# Mutating a nanobody against ribosomal protein uS10

The surface this nanobody covers lies mostly near the C-terminus of its target, Desulfovibrio small ribosomal subunit protein uS10: a helix, the strands and loop that follow it, and a little of the N-terminus. Nothing here is measured in a lab; every structure and effect is a computed prediction.

Target: MTTVSSDRIRIKLKAYDYRILDKAVAEIVDTARNTGAGVAGPIPLPTNIHKYTIQRSVHVDKKSREQFEMRIHKRLMDILEPTQQTVDALGKLSLPAGVDVEIKL

Starting nanobody: QVQLQESGGGLVQAGDSLRLSCAASGRVGRILVMGWFRQAPGKEREFVAASSSTTSYRDSVKGRFTISRNNAKNTVYLQMNSLKPEDTAVYYCVALSLNPSPSGSTNILEAYWGQGTQVTVSS

Modelled complex:
């Protein structure tokens, strides 16, 4: 519940692998700070957990079933007082293909 | 390759309104942020407004400027009301997009700038 009162660009990132997510977030944070912009966050958002079961054989057997879970990890961050240099530096970053950026309405 | 084209600038008097438009064309990919910066002569380009998951405004324009976006046309608008002489600047459209690398192993953040449109506010 933050009051919007200053220059900012708000970014949501998500990934199934929290290690690549946090690495990507750190790159964005470092890039913004190196250009003189501030950063709020990153903060974790609620993780989405999707569970599903795969039956490995035609025989229904509890030992032959595997349950998998997929977690969607999310981070929220703001880039404060962004400059032209900040935008240009961000526009040079490569993120792992498993990291996505989300716009929420 | 994305091209941004601004329009809507002009010469107006203090208190007047203008509406700027910026259309993205080419391989637009997935545009995450569209927004506006401005640059007065002899000054650094400064943030004005951005449309992403929320809208954000420079404090000096808050309440006077409104950013809006038509995603179907990849177009962003800046409605500028109650214009003041200090709003005089070249207004640049900016977009930040996320596109797959050629190999598909990464996604690349890319920044694009328009050529700018002049807004002049006389007293």
């Amino acid at each position: 519940m933050t009051t919007v009162s200053s220059d900012r660009i708000r970014i949501k990132l998500k990934a199934y692998d929290y290690r690549i997510l946090d690495k990507a977030v750190a790159e964005i944070v470092d890039t913004a700070r190196n250009t003189g912009a501030g950063v709020a966050g990153p903060i974790p958002l609620p993780t989405n957990i999707h569970k599903y079961t795969i039956q490995r054989s035609v025989h229904v057997d509890k030992k032959s079933r595997e349950q998998f879970e997929m977690r969607i990890h999310k981070r929220l961050m703001d880039i404060l007082e962004p400059t032209q240099q900040t935008v240009d530096a961000l526009g040079k970053l490569s993120l792992p293909a498993g990291v996505d950026v989300e716009i929420k309405l | 390759q994305v091209q941004l084209q601004e329009s809507g600038g002009g010469l107006v008097q203090a208190g007047d309104s203008l509406r700027l438009s910026c259309a993205a064309s080419g391989r637009v990919g997935r545009i995450l942020v569209m927004g506006w910066f401005r640059q007065a002569p002899g000054k650094e380009r400064e943030f004005v407004a951005a449309s992403s998951s929320t809208t954000s405004y420079r404090d000096s324009v808050k309440g006077r400027f409104t950013i809006s976006r038509n995603n179907a046309k990849n177009t962003v608008y800046l409605q500028m009301n109650s214009l003041k002489p200090e709003d005089t600047a070249v207004y640049y459209c900016v977009a930040l997009s996320l596109n797959p690398s050629p190999s598909g192993s990464t996604n690349i953040l890319e920044a694009y700038w328009g050529q700018g449109t002049q807004v002049t506010v006389s007293s």

Numbering is sequential along each chain, and residues belong to the nanobody unless marked as the target's. Each step mutates the parent, meaning the best design so far, and is compared with it.

## Step 1: Arginine in place of Leu96

Problem: Is it correct that this variant is predicted to outperform the parent?

Solution: Incorrect; it underperforms badly. Leu96, in CDR3, only grazes target Gly91, yet arginine leaves no reliable pose. A charge probably sits poorly beside the target helix's hydrophobic side chains.

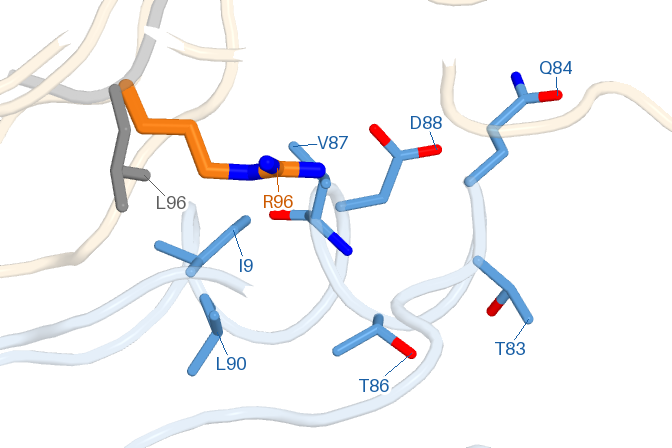
Arginine in place of Leu96, overlaid on the parent's pose near target Val87 and Leu90, with the old side chain gray, the new one orange and the target blue. Only one of the repeated predictions is pictured each time, with dashes for its possible hydrogen bonds; only those that persist from model to model count as bonds in the text.

## Step 2: Tyrosine in place of Leu109

Problem: What is the predicted effect on binding?

Solution: Negative, strongly. Leu109, in CDR3, pairs its backbone with target Leu93 and rests against target Leu93 and Leu95. Tyrosine gives no dependable complex, perhaps because its ring cannot fit there.

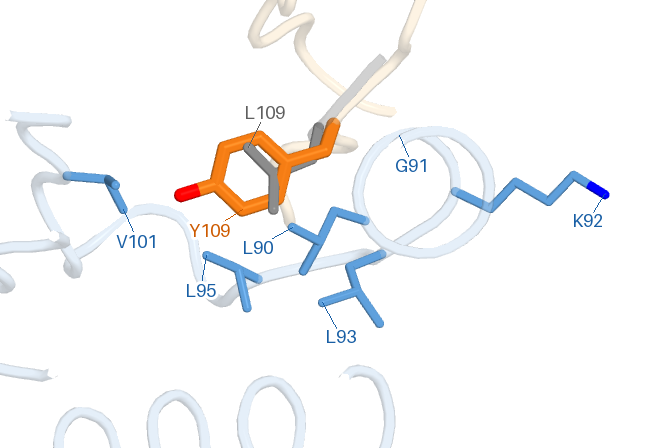
Tyrosine in place of Leu109, near target Leu93 and Leu95.

## Step 3: Phenylalanine in place of Leu32, glutamine of Ser52, tyrosine of Leu98, tyrosine of Glu110

Problem: Do these mutations tend to improve or spoil predicted binding?

Solution: They spoil it severely. In the parent, Leu32 and Leu98 lean on target Val101, while Ser52 and Glu110 brush target Ile103 and Gly91, respectively. The variant's placement is uncertain, and no single mutation can be blamed.

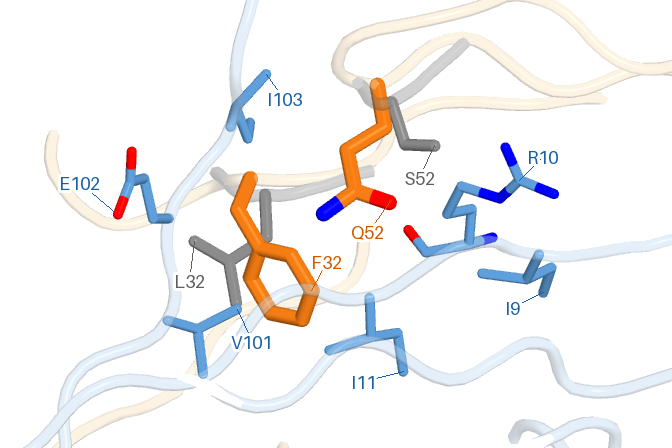
Glutamine in place of Ser52 and phenylalanine in place of Leu32, overlaid on the parent's pose near target Val101 and Ile103.

## Step 4: Aspartate in place of Leu98

Problem: Would this variant be expected to bind less well than the parent?

Solution: Yes, its predicted binding is much weaker. Leu98, in CDR3, covers target Val101, whereas aspartate yields no trustworthy pose. It likely forfeits hydrophobic contact while bringing negative charge near target Asp100.

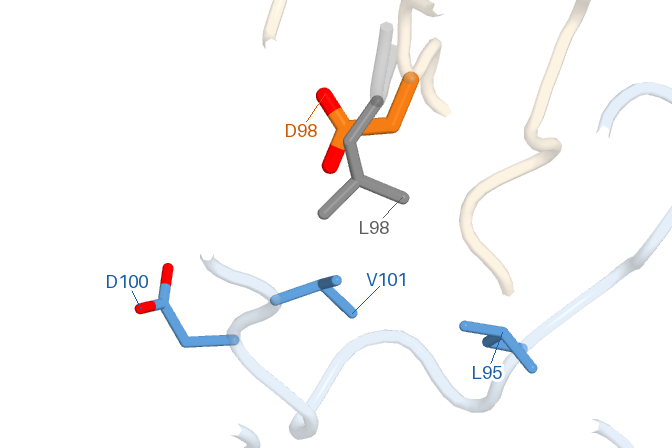
Aspartate in place of Leu98, near target Asp100 and Val101.

## Step 5: Lysine in place of Leu32

Problem: Is predicted binding better after this mutation, or not?

Solution: Not; it is far worse. Leu32, in CDR1, also presses on target Val101. Lysine leaves the docking unsettled, plausibly because burying its charge against valine is costly.

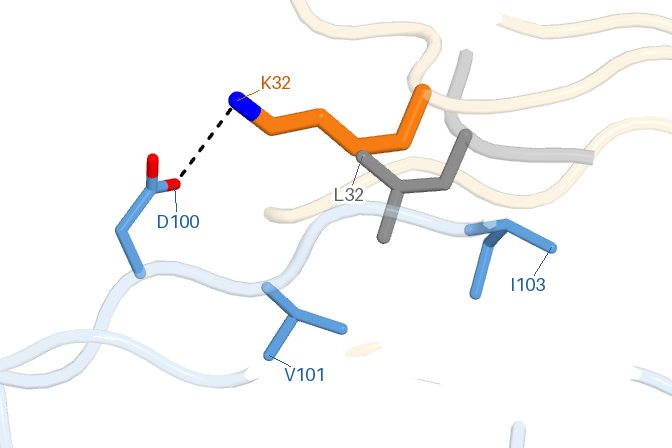
Lysine in place of Leu32, near target Val101 and Ile103.

## Step 6: Leucine in place of Arg30

Problem: Would this mutation be expected to hurt binding?

Solution: Yes, it is predicted to hurt. Arg30, in CDR1, forms a salt bridge with target Asp100 and a hydrogen bond to the backbone of target Val101. Leucine's side chain can make neither and finds no lasting contact.

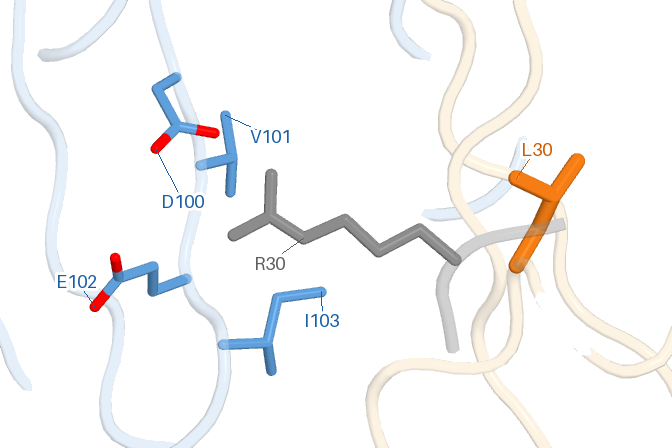
Leucine in place of Arg30, near target Asp100 and Val101.

## Step 7: Glutamate in place of Arg30, tyrosine of Leu98, aspartate of Asn107, asparagine of Leu109

Problem: Is it correct that this variant is predicted to beat the parent?

Solution: Incorrect; it falls far behind, with no reliable pose. All four original residues engage the target, Asn107 through the backbones of target Leu95 and Ala97. Reversing the charge facing target Asp100 and making position 109 polar are plausible causes, but neither is isolated.

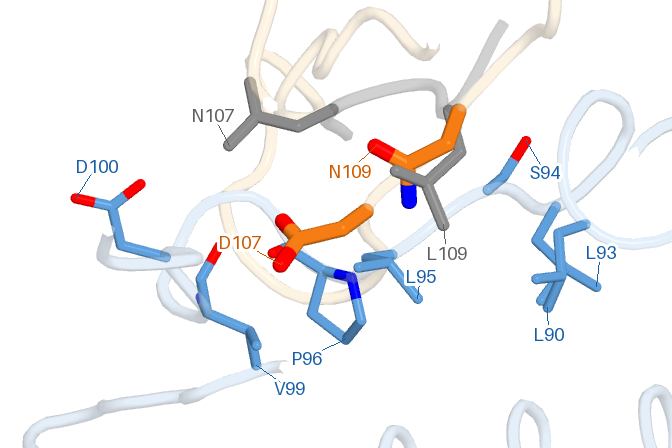
Asparagine in place of Leu109 and aspartate in place of Asn107, overlaid on the parent's pose near target Leu93 and Leu95.

## Step 8: Lysine in place of Arg58, histidine of Leu96, isoleucine of Leu98, leucine of Ile108

Problem: How do these mutations affect predicted binding?

Solution: Negatively, and heavily so. Of the original residues, only Leu98 has a firm contact, with target Val101. Three substitutions are conservative, yet no credible complex emerges, and the contacts do not reveal why.

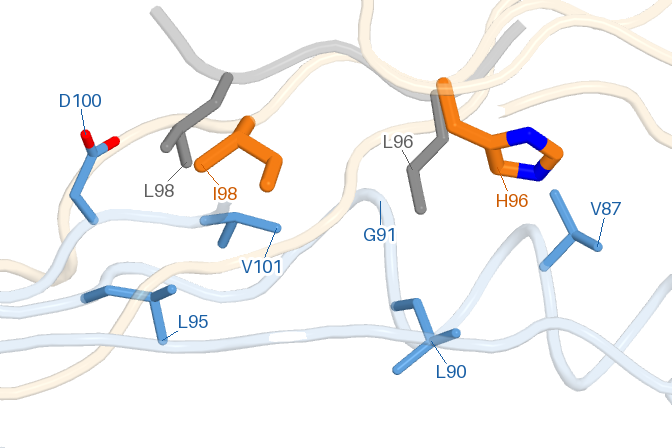
Histidine in place of Leu96 and isoleucine in place of Leu98, overlaid on the parent's pose near target Leu90 and Val101.

## Step 9: Phenylalanine in place of Leu96

Problem: Does this mutation tend to improve or spoil predicted binding?

Solution: It improves it, and the variant becomes the parent. Where leucine only skims target Gly91, phenylalanine reaches target Val87, Leu90 and Ile103, apparently filling a hydrophobic gap. Ala111 gains a backbone hydrogen bond with target Gly91 and Ile108 settles against target Ser94, although Phe37, Ser56 and Trp113 each lose a contact.

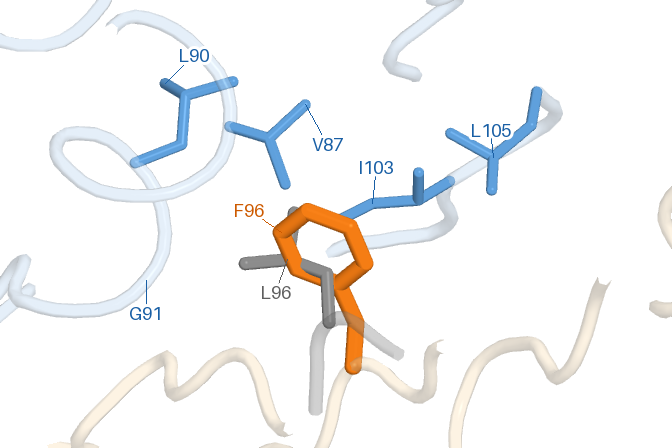
Phenylalanine in place of Leu96, near target Val87, Leu90 and Ile103.

## Step 10: Leucine in place of Ala50, threonine of Ser52, lysine of Asn107, aspartate of Glu110

Problem: Would this variant be expected to bind less well than the parent?

Solution: Yes, its predicted binding is far weaker, and the pose is unresolved. In the parent, Ala50 meets target Leu105, Asn107 bonds to the backbones of target Leu95 and Ala97, and the other two make glancing contacts. Crowding at 50 or 107 is possible but unproven.

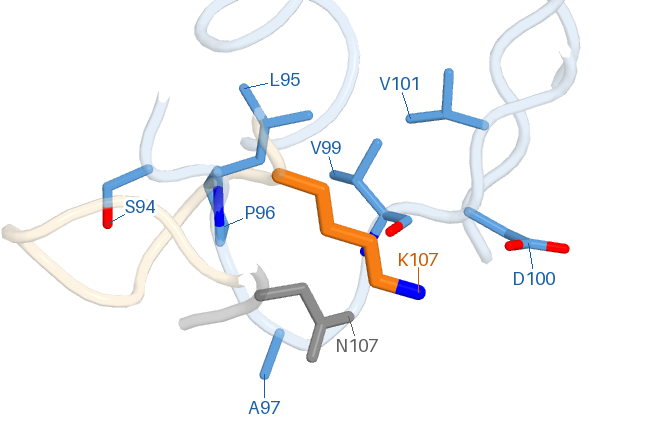
Lysine in place of Asn107, overlaid on the parent's pose near target Leu95 and Ala97.

## Step 11: Tyrosine in place of Leu109, alongside Phe96

Problem: Is predicted binding better with tyrosine in this parent, or not?

Solution: Not; it is again far worse. Leu109 now nestles against target Leu90 and Ile103, pairing its backbone with target Lys92 and Leu93. Tyrosine still gives no dependable pose, suggesting too little room.

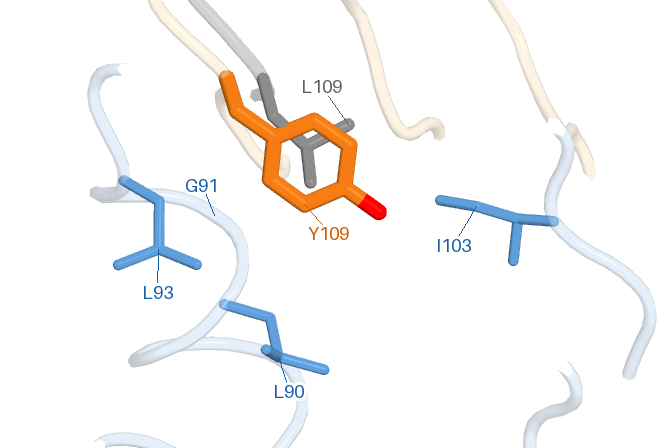
Tyrosine in place of Leu109, near target Leu90 and Ile103.

## Step 12: Asparagine in place of Ile108

Problem: Would this mutation be expected to weaken binding?

Solution: No, it should help, and it is carried forward. This CDR3 position trades nonpolar contact with target Ser94 for a hydrogen bond, probably a better match for serine. Asn107 gains a bond to the backbone of target Val99, while Arg45 loses its bond to target Gln84.

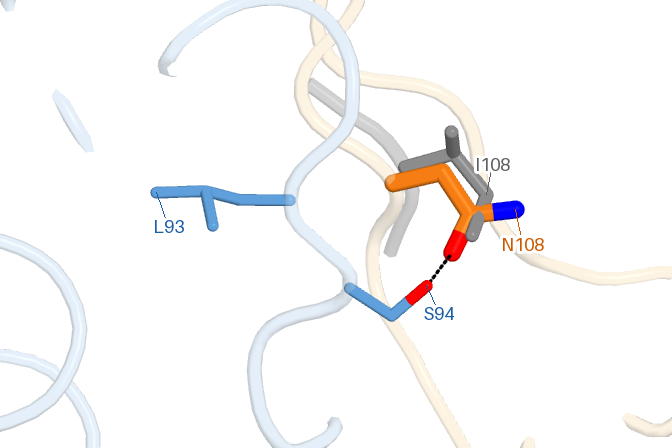
Asparagine in place of Ile108, near target Leu93 and Ser94.

## Step 13: Methionine in place of Leu109

Problem: Is it correct that this variant is predicted to bind better than the parent?

Solution: Incorrect; it does much worse. Methionine keeps the backbone pairing and the contact with target Leu90, but exchanges target Ile103 for target Leu95. Although Ser52 gains a bond to the backbone of target Ile103, the site seems to prefer leucine's branched shape.

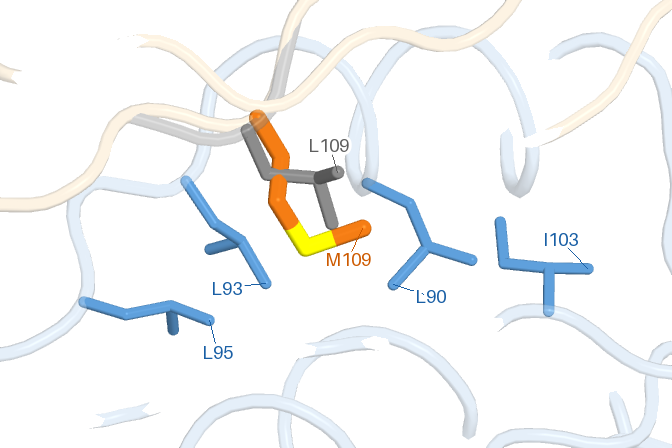
Methionine in place of Leu109, near target Leu90, Leu95 and Ile103.

## Step 14: Tyrosine in place of Val33

Problem: What is the predicted effect on binding?

Solution: Negative, sharply. Val33, in CDR1, fits against target Ile103 and Leu105. With tyrosine, the nanobody cannot be placed reliably, probably because the ring overfills that space.

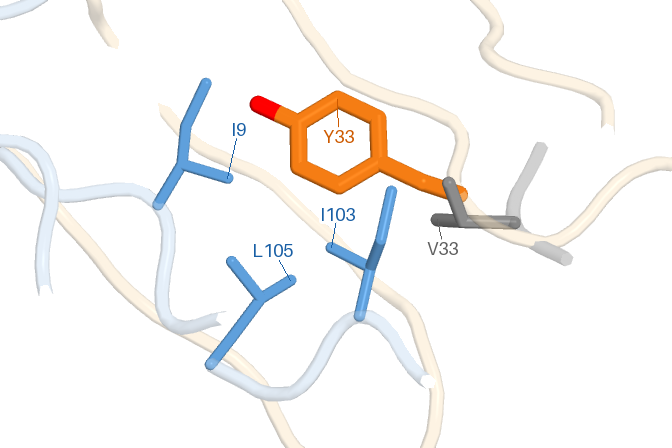
Tyrosine in place of Val33, near target Ile103 and Leu105.

## Step 15: Tyrosine in place of Ser53

Problem: Does this mutation tend to improve or spoil predicted binding?

Solution: It seems to do neither, so the parent stays. Ser53, in CDR2, scarcely reaches target Lys104, while tyrosine lies against target Glu102 and Lys104. Ser52 and Thr54 gain contacts too, showing that added contact need not bring a predicted benefit.

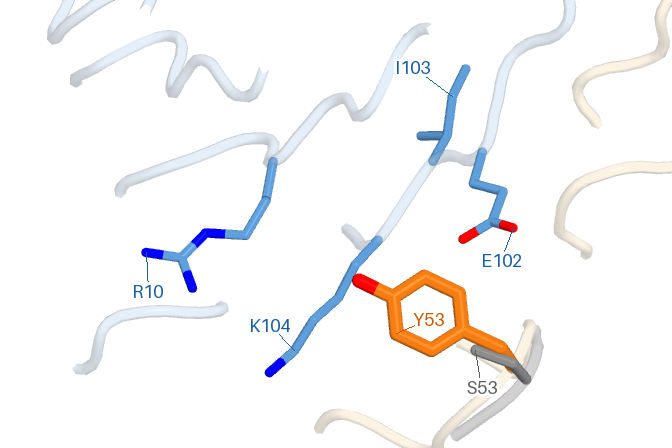
Tyrosine in place of Ser53, near target Glu102 and Lys104.

## Step 16: Asparagine in place of Gly104

Problem: Would this variant be expected to bind less well than the parent?

Solution: No, its predicted binding is comparable, and glycine stays. Either residue at this CDR3 position merely brushes target Ala97, so the side chain probably matters little.

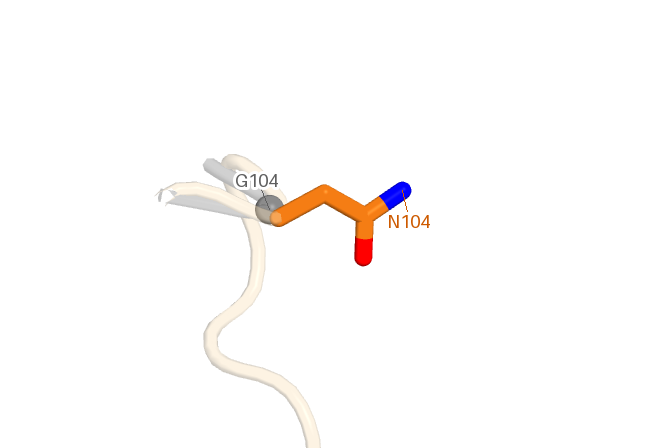
Asparagine in place of Gly104, with no target residue close enough to be drawn.

## Step 17: Glutamate in place of Leu98

Problem: Is predicted binding better after this mutation, or not?

Solution: Not; it is much worse. Leucine's firm contact with target Val101 dwindles to a graze of target Val99 and Val101. Leu32, Thr106 and Asn107 lose contacts, while Arg45 and Leu109 gain some. As with aspartate, an acid appears ill-suited to this hydrophobic patch.

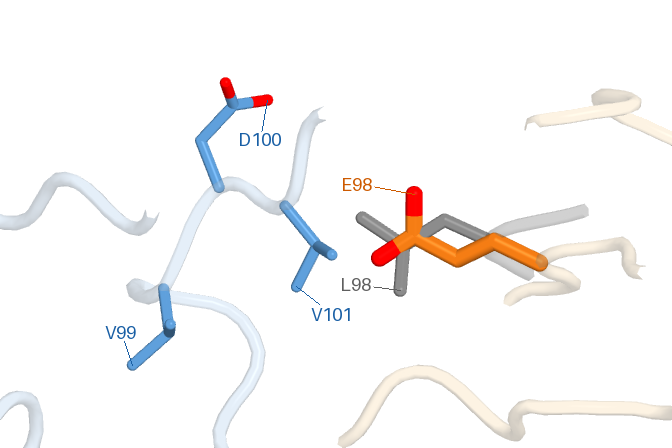
Glutamate in place of Leu98, near target Val99, Asp100 and Val101.

## Step 18: Tryptophan in place of Ser53, threonine of Ser97, tyrosine of Leu98, glutamate of Ser105

Problem: Would these mutations be expected to hurt binding?

Solution: No, they should help, and all four are carried forward. Tyr98 extends beyond target Val101 to target Leu95 and Val99, hydrogen-bonding to the latter's backbone. Trp53 spans target Lys12, Glu102 and Lys104, and Ser52 and Thr54 gain contacts. Position 97 still has no stable contact, and 105 keeps its backbone bond with target Ala97. Credit cannot be divided, especially as Tyr98 also appears in the losing combinations of steps 3 and 7.

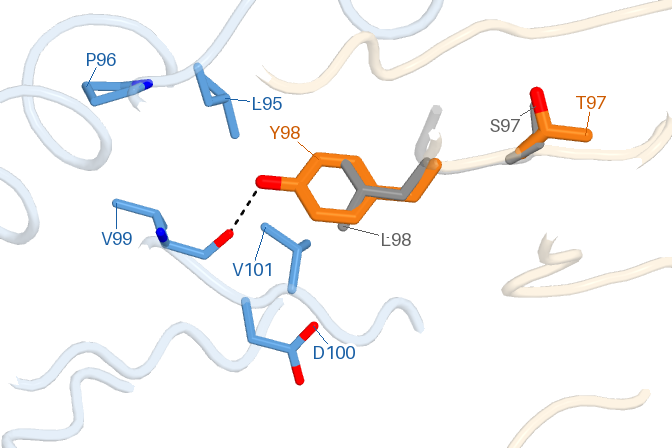
Tyrosine in place of Leu98 and threonine in place of Ser97, near target Leu95, Val99 and Val101.

## Step 19: Tyrosine in place of Arg58, phenylalanine of Tyr98, asparagine of Gly104, aspartate of Asn107

Problem: Is it correct that this variant is predicted to outperform the parent?

Solution: Incorrect; it underperforms greatly, with no reliable pose. Arg58 and Gly104 are peripheral, whereas Tyr98 and Asn107 both bond to the backbone of target Val99. Phenylalanine lacks the hydroxyl and aspartate the amide donor, a plausible explanation that no single mutation tests.

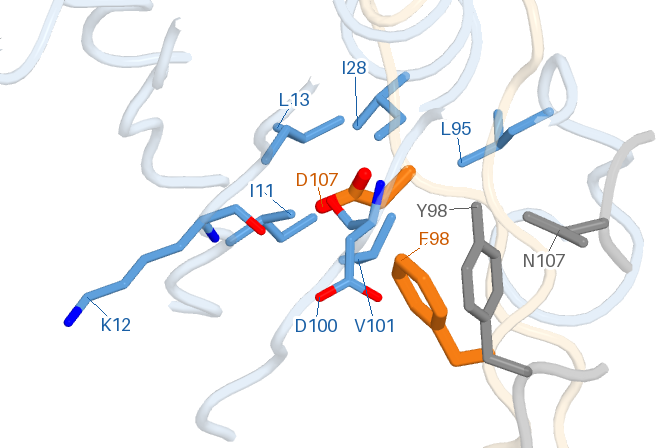
Aspartate in place of Asn107 and phenylalanine in place of Tyr98, overlaid on the parent's pose near target Leu95, Asp100 and Val101.

## What this target wants

The best design comes from step 18 and carries Trp53, Phe96, Thr97, Tyr98, Glu105 and Asn108. Its interface is confidently modelled, and its predicted binding far exceeds the starting design's.

Final nanobody: QVQLQESGGGLVQAGDSLRLSCAASGRVGRILVMGWFRQAPGKEREFVAASSWTTSYRDSVKGRFTISRNNAKNTVYLQMNSLKPEDTAVYYCVAFTYNPSPSGETNNLEAYWGQGTQVTVSS

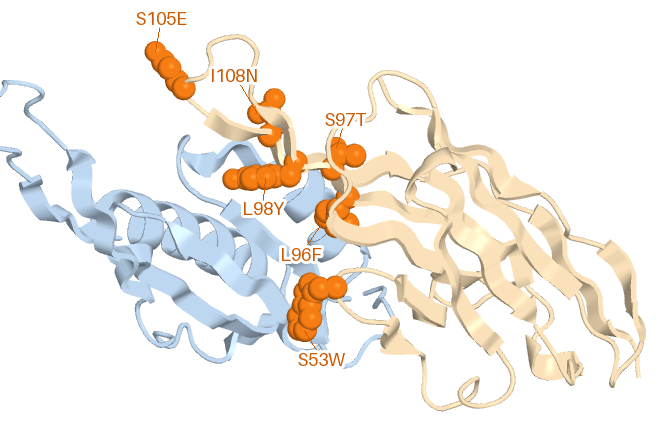
The final complex, with the target pale blue, the nanobody pale orange and side chains that differ from the start as orange spheres.

The predictions favor a CDR3 whose backbone, at 105, 107, 109 and 111, pairs with the target between Gly91 and Ala97. Beside it, they favor well-fitted hydrophobic side chains: phenylalanine at 96 and leucine at 109 against target Leu90 and Ile103, leucine at 32 on target Val101, and a small valine at 33 against target Ile103 and Leu105.

Polar groups are favored where they have partners, with Arg30 facing target Asp100 and Asn108 facing target Ser94. Tyr98 combines hydrophobic contact with a hydrogen bond, though, like Trp53, it is supported only in combination.

The predictions argue against lysine at 32, arginine at 96, acids at 98, tyrosine at 33 or 109, methionine at 109, and giving up the salt bridge at 30.